# Fitting an antibody Fv to a bacterial benzylsuccinate synthase activating enzyme

The surface that the antibody covered on its target, a bacterial benzylsuccinate synthase activating enzyme (possibly a single domain of it), combined helices bearing aliphatic and charged side chains with loops whose backbone was available for hydrogen bonding. Every complex described here was modelled, and every binding outcome was predicted from those models rather than measured.

Target sequence: MGKGFNLKISKNRCKGCGLCIEVCPQKTLKLSTMFNESGYHFVEISEDNCKGCKRCTIICPDTAIEIFLEEDVKHVDIKNETSK

Starting Fv: VH: DVQLQESGPSLVKPSQTLSLTCSVTGDSVSSKVWSWIRKFPGNRLEYMGYVDLNGGTNYNPSLKSRISITRDTSKNQYYLDLNSVTTEDTATYYCANGILEYWGQGTLVTVSA VL: DIVLTQSPATLSVTPGNSVSLSCRASQSTDFGIHWYQQKSHESPRLLIKAASTLNSGIPSRFSGSGSGTDFTLSINSVETEDFGMYFCQQSSPGHYTFGGGTKLEIK

Structure prediction before any mutation:
Amino acid sequence: MGKGFNLKISKNRCKGCGLCIEVCPQKTLKLSTMFNESGYHFVEISEDNCKGCKRCTIICPDTAIEIFLEEDVKHVDIKNETSK
Amino acid sequence: DVQLQESGPSLVKPSQTLSLTCSVTGDSVSSKVWSWIRKFPGNRLEYMGYVDLNGGTNYNPSLKSRISITRDTSKNQYYLDLNSVTTEDTATYYCANGILEYWGQGTLVTVSA
Amino acid sequence: DIVLTQSPATLSVTPGNSVSLSCRASQSTDFGIHWYQQKSHESPRLLIKAASTLNSGIPSRFSGSGSGTDFTLSINSVETEDFGMYFCQQSSPGHYTFGGGTKLEIK
Repeated sequence: MGKGFNLKISKNRCKGCGLCIEVCPQKTLKLSTMFNESGYHFVEISEDNCKGCKRCTIICPDTAIEIFLEEDVKHVDIKNETSK
Repeated sequence: DVQLQESGPSLVKPSQTLSLTCSVTGDSVSSKVWSWIRKFPGNRLEYMGYVDLNGGTNYNPSLKSRISITRDTSKNQYYLDLNSVTTEDTATYYCANGILEYWGQGTLVTVSA
Repeated sequence: DIVLTQSPATLSVTPGNSVSLSCRASQSTDFGIHWYQQKSHESPRLLIKAASTLNSGIPSRFSGSGSGTDFTLSINSVETEDFGMYFCQQSSPGHYTFGGGTKLEIK
């Protein structure tokens, strides 16, 4: 298990604009070929290489991306971070 | 290497629609967010809007009633239409990617009777 | 809209000297600001991303600093090719806005 950062994508909030893909220096994200409930291709994680810069979370016009430090989550994984 | 090139008329009459094309080479127009920006006489820059990977758009509110940004993936081009222009729309128009890292050369459009 | 105020409007410098250009935002920005250079008859060139990150291919004499609402572009030992216009830009929150520019000219 590597130490680092995890991204969580709220697929049904995402309208798949692609700004987060473009802003990511690690190219962590890609556009899915699948559609969400609103009929958009949503963004999904393509590589396990996130360095935690938060650019994707900040740029998202739909507030669809959350970032977590893996070390913080590892010790308290009984909570569902998506419920926040 | 990604290259962007604006094309279209250099002179447009008031009340007409300004229509510009951005030709993209070295990347697919469907793989990025693509922007239009303009620079007025006197060096003021204005972001106009973008078209996104799902074909959605986001426009500067000051232009929202007059602007349309579209794309044609088969030609690898995207477009700006600005309706009902006035002399105040005289500017150099640039195409760019969504985070403004790559810019075209710009094209001067003069709006004059 | 977030207003970006650049100062000074014009800055005259002898090549070899160092300069600092100011950009002040009307409210805090989520990425800080980005800096662009535009020489006569050229398109804008991205220099600095997110207040302080040097863009690929940009000489190390350029650097950015600042946070909150106050940002600075520094050019250490100005070279003759550095003369031109400099713009700051913010990309969040809201739609992108640009500063009014600083003209860097030879003294």

Binder residues carry the prefix H: for the heavy chain or L: for the light chain, and unprefixed residues belong to the target. Numbering is sequential along each chain and follows no antibody convention.

In the starting model, the heavy chain surrounded E22. H:N97 and the backbones of H:V33 and H:G98 hydrogen-bonded to this glutamate, while H:K32 and H:I99 packed against it. CDR-H2 lay along the stretch from K15 to L19. In the light chain, L:D30 touched I58, and L:F31 rested on R55, I58 and I59. Each candidate was made by mutating the running best, initially this Fv.

## Candidate 1: H:D52P and H:N97L

Together, H:D52P and H:N97L were predicted to be strongly detrimental. H:D52 had packed against C17, and H:N97 had hydrogen-bonded to E22. The variant could not be placed reliably on the target. A leucine side chain cannot hydrogen-bond, and proline restricts the backbone, so either mutation could have been responsible. Neither was kept.

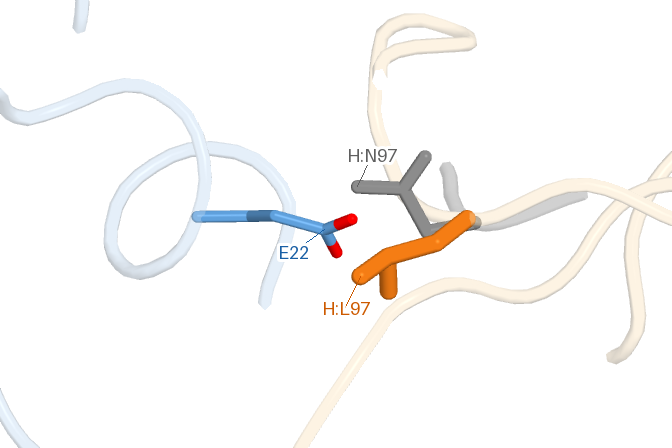
H:N97L is overlaid on the earlier design's pose beside E22, with the old side chain gray, the new one orange and the target blue. Dashes in these pictures mark polar contacts in a single prediction; only those that persist from model to model count as bonds in the text.

## Candidate 2: L:S92R

With L:S92R, predicted affinity increased relative to the running best. Serine and arginine alike only grazed I58 from this CDR-L3 position. Elsewhere, L:T53 gained a hydrogen bond to R55, while L:F31 lost its packing against R55 and I59. The benefit may therefore have come from a shift in how the light chain sat, since the arginine's own contact did not explain it. The mutation was carried forward.

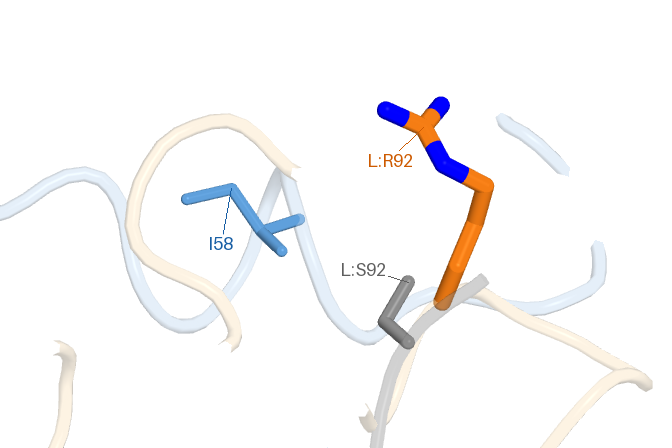
L:S92R is shown beside target residue I58.

## Candidate 3: H:K32I and H:I99V

In the variant carrying H:K32I and H:I99V, computed recognition of the target was far poorer than in the running best. H:K32 in CDR-H1 had lain against E22, and H:I99 in CDR-H3 against E22 and V23. No dependable complex emerged. Removing a positive charge near the glutamate and shortening a packing side chain were both plausible causes, and the pair was discarded.

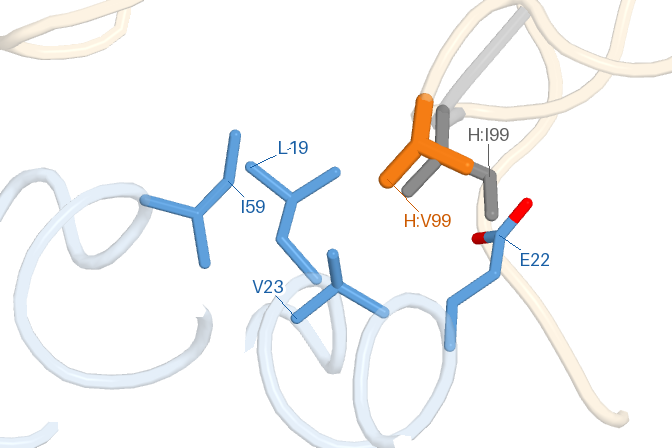
H:I99V is shown with target residues L19, E22, V23 and I59.

## Candidate 4: H:V33Y

Modelling placed H:V33Y far below the running best. This CDR-H1 valine had fitted against G18 and L19 while its backbone bonded to E22. The variant's binding position was uncertain, but a residue held so close to the target probably had no room for an aromatic ring. Valine was retained.

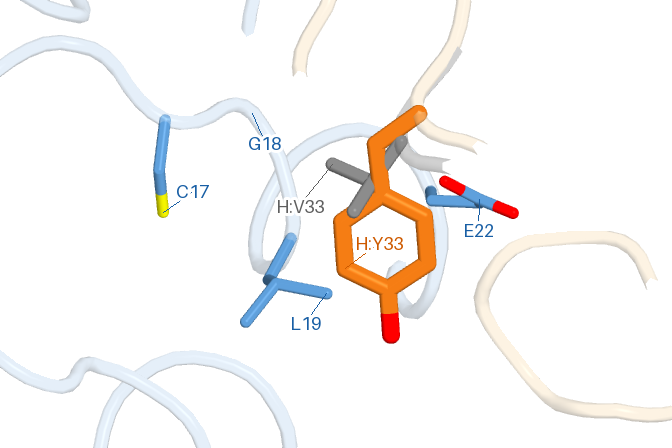
H:V33Y is overlaid on the earlier design's pose near C17, G18, L19 and E22.

## Candidate 5: L:P93Y

Judged against the running best, the L:P93Y variant's predicted hold on the target was firmer. The CDR-L3 proline had packed against I59, C60 and P61, whereas the tyrosine made no consistent contact, so the contacts did not account for the gain. Removing proline frees a backbone amide and relaxes a conformational restraint, which may have suited the loop. This candidate became the running best.

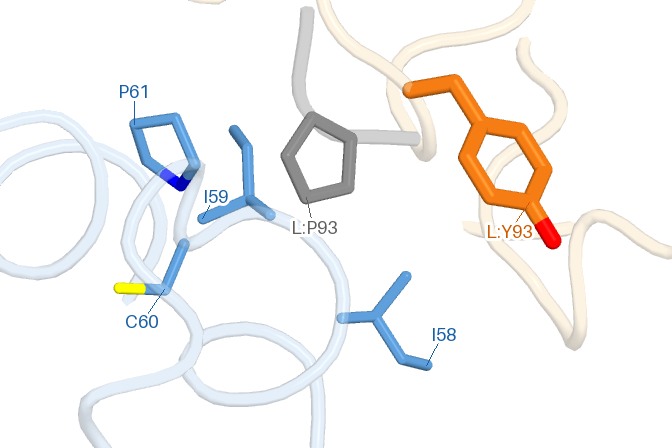
L:P93Y is shown with target residues I58, I59, C60 and P61.

## Candidate 6: H:L53F

With H:L53F, the binder was expected to rank far below the running best. The CDR-H2 leucine had formed a backbone-to-backbone hydrogen bond with C17 and packed against C17, G18 and L31. Phenylalanine preserved all of this and also reached I21, so no lost contact explained the result. The rigid ring may have fitted less comfortably, and leucine stayed.

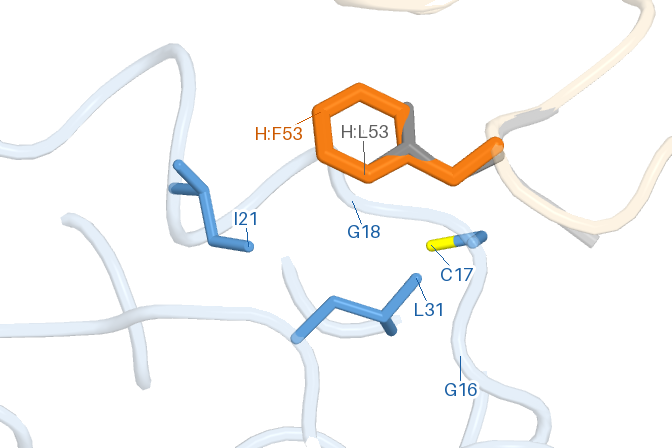
H:L53F is shown among target residues G16, C17, G18, I21 and L31.

## Candidate 7: H:V33I and L:F31L

The computed verdict on H:V33I with L:F31L was strongly detrimental. H:V33 had contacted G18, L19 and E22, and L:F31 in CDR-L1 had rested on I58. The variant gave no trustworthy pose. Crowding at H:V33 would agree with the tyrosine result, although loss of the light-chain ring could also have mattered. Both mutations were dropped.

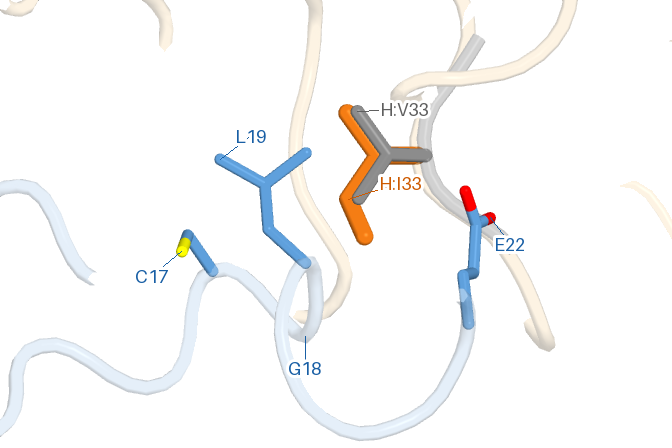
H:V33I is shown with target residues C17, G18, L19 and E22.

## Candidate 8: H:N97Y

H:N97Y sharply decreased predicted affinity relative to the running best. It removed the CDR-H3 amide that had hydrogen-bonded to E22, and the binder no longer settled convincingly on the target. Unlike candidate 1, this variant isolated the position, suggesting that a compact polar side chain was needed beside the carboxylate. Asparagine was kept.

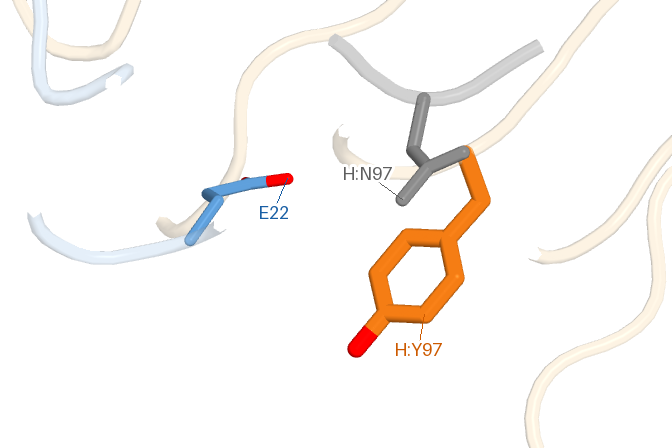
H:N97Y is shown beside target residue E22.

## Candidate 9: H:D52S

In the H:D52S variant, modelled recognition was much poorer than in the running best. Serine touched C17 as aspartate had, and H:Y50 now did so too. However, H:L53 lost contact with L31, H:N54 lost its hydrogen bond to the H41 backbone, and L:A50 parted from R55. The aspartate, which was retained, may have helped to hold CDR-H2 in shape.

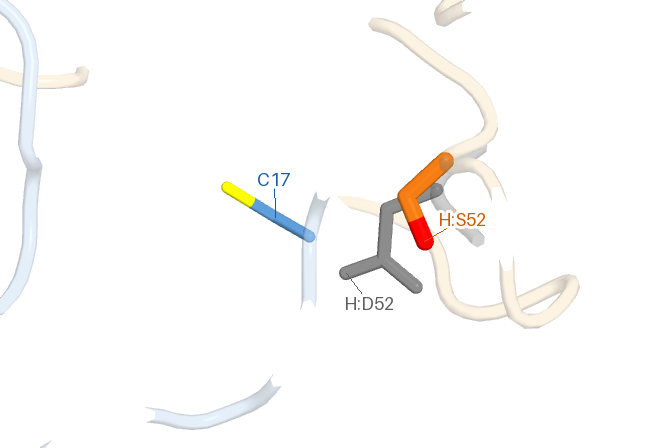
H:D52S is shown beside target residue C17.

## Candidate 10: H:N58R and L:Y96L

The prediction for H:N58R with L:Y96L placed it above the running best. In CDR-H2, the asparagine had made no lasting contact, and arginine just reached P61. In CDR-L3, the tyrosine had brushed L19 and I59, while leucine had no regular partner. These marginal contacts did not explain the gain, and neither mutation could be credited alone. Both were carried forward.

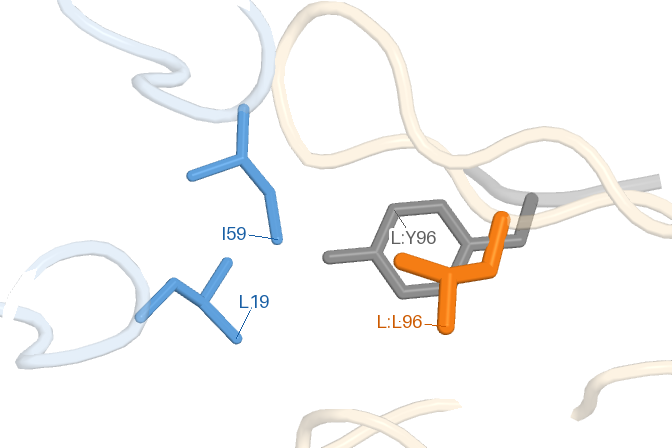
L:Y96L is shown with target residues L19 and I59.

## Candidate 11: H:L53I and L:G94A

Compared with the running best, the variant with H:L53I and L:G94A had a far looser predicted hold. Isoleucine kept the leucine's contacts and added packing against C17. Alanine touched P61 but lacked the glycine's main-chain hydrogen bond with I59. The backbone bond between L:Y93 and I58 also disappeared, as did the packing of H:N54 against Y40 and its bond to H41. H:R58 gained packing against P61 and a salt bridge with D62, apparently too little to offset the disturbance of both loops. The pair was rejected.

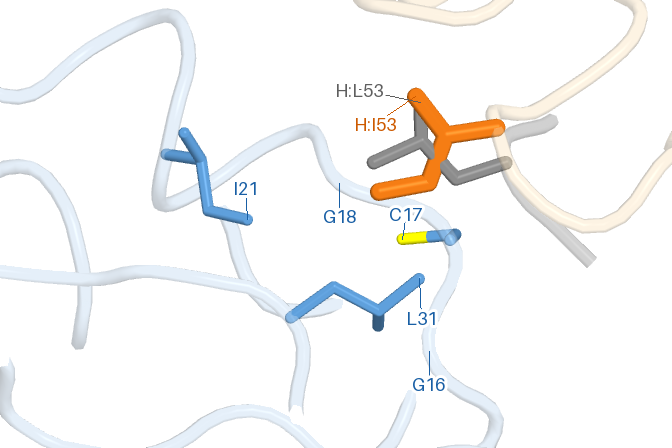
H:L53I is shown among target residues G16, C17, G18, I21 and L31.

## Candidate 12: L:T53E

With L:T53E, the binder was predicted to rank alongside the running best. The CDR-L2 hydrogen bond to R55 became a salt bridge, and the like charges of L:K49 and R55 were no longer close. Meanwhile, E22 lost its bond to H:N97 and gained one to the H:I99 backbone. The cost of desolvating the glutamate may have cancelled the better charge pairing. The mutation was not adopted.

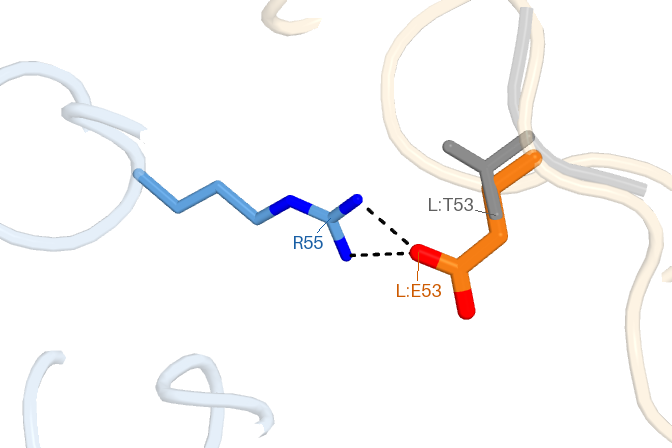
L:T53E is shown beside target residue R55.

## Candidate 13: H:D52M

H:D52M was computed to be detrimental. Methionine maintained the contact with C17, but H:N54 lost its hydrogen bond to G16 and its packing against G16 and Y40. H:R58 engaged P61 and D62 while approaching the similarly charged K15. As with serine, replacing the aspartate unsettled H:N54, supporting a role in shaping the loop. The running best was unchanged.

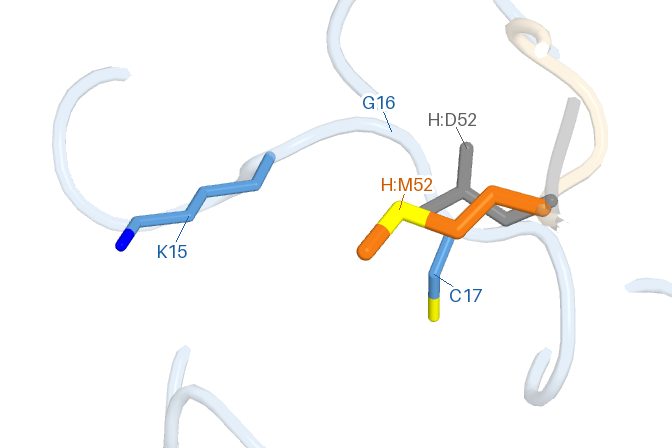
H:D52M is shown with target residues K15, G16 and C17.

## Candidate 14: L:G94V

Predicted affinity fell below that of the running best with L:G94V. Like alanine, valine met P61 and gave up the backbone bond with I59. L:S91 also lost I59, and L:Y93 lost its bond with I58 and its packing against T63. H:R58 again came near P61, D62 and K15. A side chain here seemed to prevent CDR-L3 from pairing with the target backbone, and glycine remained.

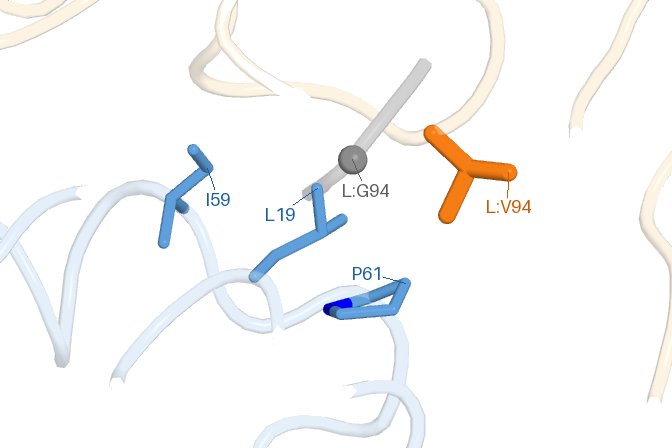
L:G94V is shown with target residues L19, I59 and P61.

## Candidate 15: L:T53E and L:L96M

In the variant combining L:T53E and L:L96M, predicted recognition was about equal to that of the running best. Glutamate again replaced the hydrogen bond to R55 with a salt bridge. Methionine reached L19, which leucine had not held, and L:F31 gained contact with K54. Since L:T53E alone had also been neutral, the methionine appeared to add little. Neither mutation was kept.

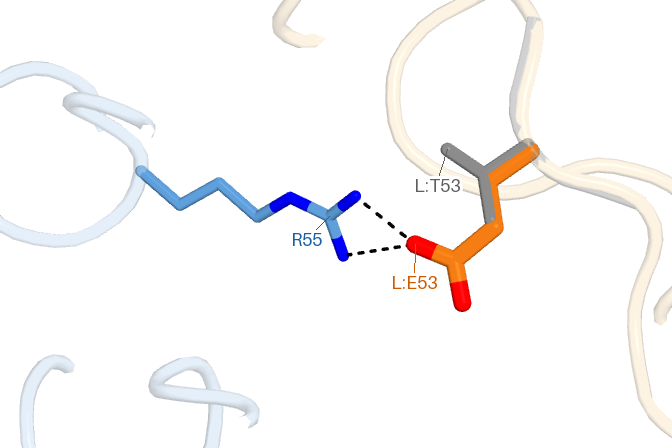
L:T53E is shown with target residue R55 in this double mutant.

## Candidate 16: H:G98L

Modelling put H:G98L far below the running best. The CDR-H3 glycine had hydrogen-bonded to E22 through its backbone, and the variant yielded no reliable complex. Leucine probably either crowded the site or disfavored the conformation that presented this bond. It was discarded.

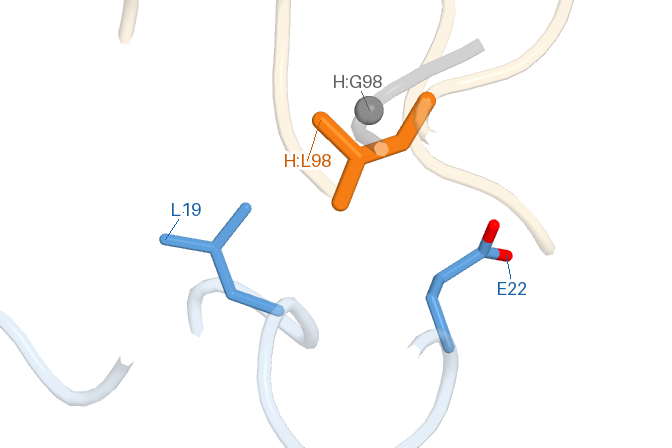
H:G98L is shown with target residues L19 and E22.

## The final design

The overall best was candidate 10, which carried H:N58R, L:S92R, L:P93Y and L:Y96L and was predicted to bind far better than the starting Fv. Its interface was modelled with confidence.

Final Fv: VH: DVQLQESGPSLVKPSQTLSLTCSVTGDSVSSKVWSWIRKFPGNRLEYMGYVDLNGGTRYNPSLKSRISITRDTSKNQYYLDLNSVTTEDTATYYCANGILEYWGQGTLVTVSA VL: DIVLTQSPATLSVTPGNSVSLSCRASQSTDFGIHWYQQKSHESPRLLIKAASTLNSGIPSRFSGSGSGTDFTLSINSVETEDFGMYFCQQSRYGHLTFGGGTKLEIK

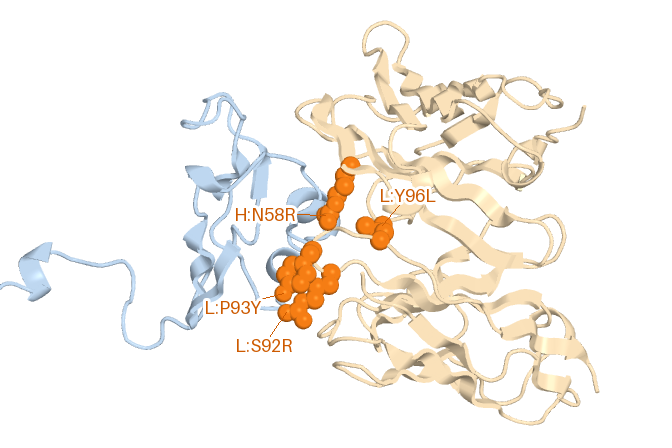
The whole final complex is shown with the target pale blue, the binder pale orange and the side chains that differ from the start as orange spheres.

## What this target wants from a binder

The predictions favored a close heavy-chain fit around E22, with a small aliphatic side chain at H:V33, a compact amide at H:N97 and glycine at H:G98, flanked by H:K32 and H:I99. Along K15 to L19, they favored aspartate at H:D52 and leucine at H:L53, with the H:N54 amide bonded to the target backbone. Every candidate that altered this core ranked lower, and added bulk at H:V33, H:L53, H:N97 or H:G98 was especially costly.

The light chain offered more freedom. Near I58 and I59, the predictions favored L:R92 and L:Y93 beside an unchanged L:G94, which let CDR-L3 pair with the target backbone. H:R58 and L:L96 were favored as a pair, and either threonine or glutamate at L:T53 suited R55. Extra packing or a new salt bridge did not in itself improve predicted binding, and the models disfavored trading hydrogen bonds to the target backbone for either.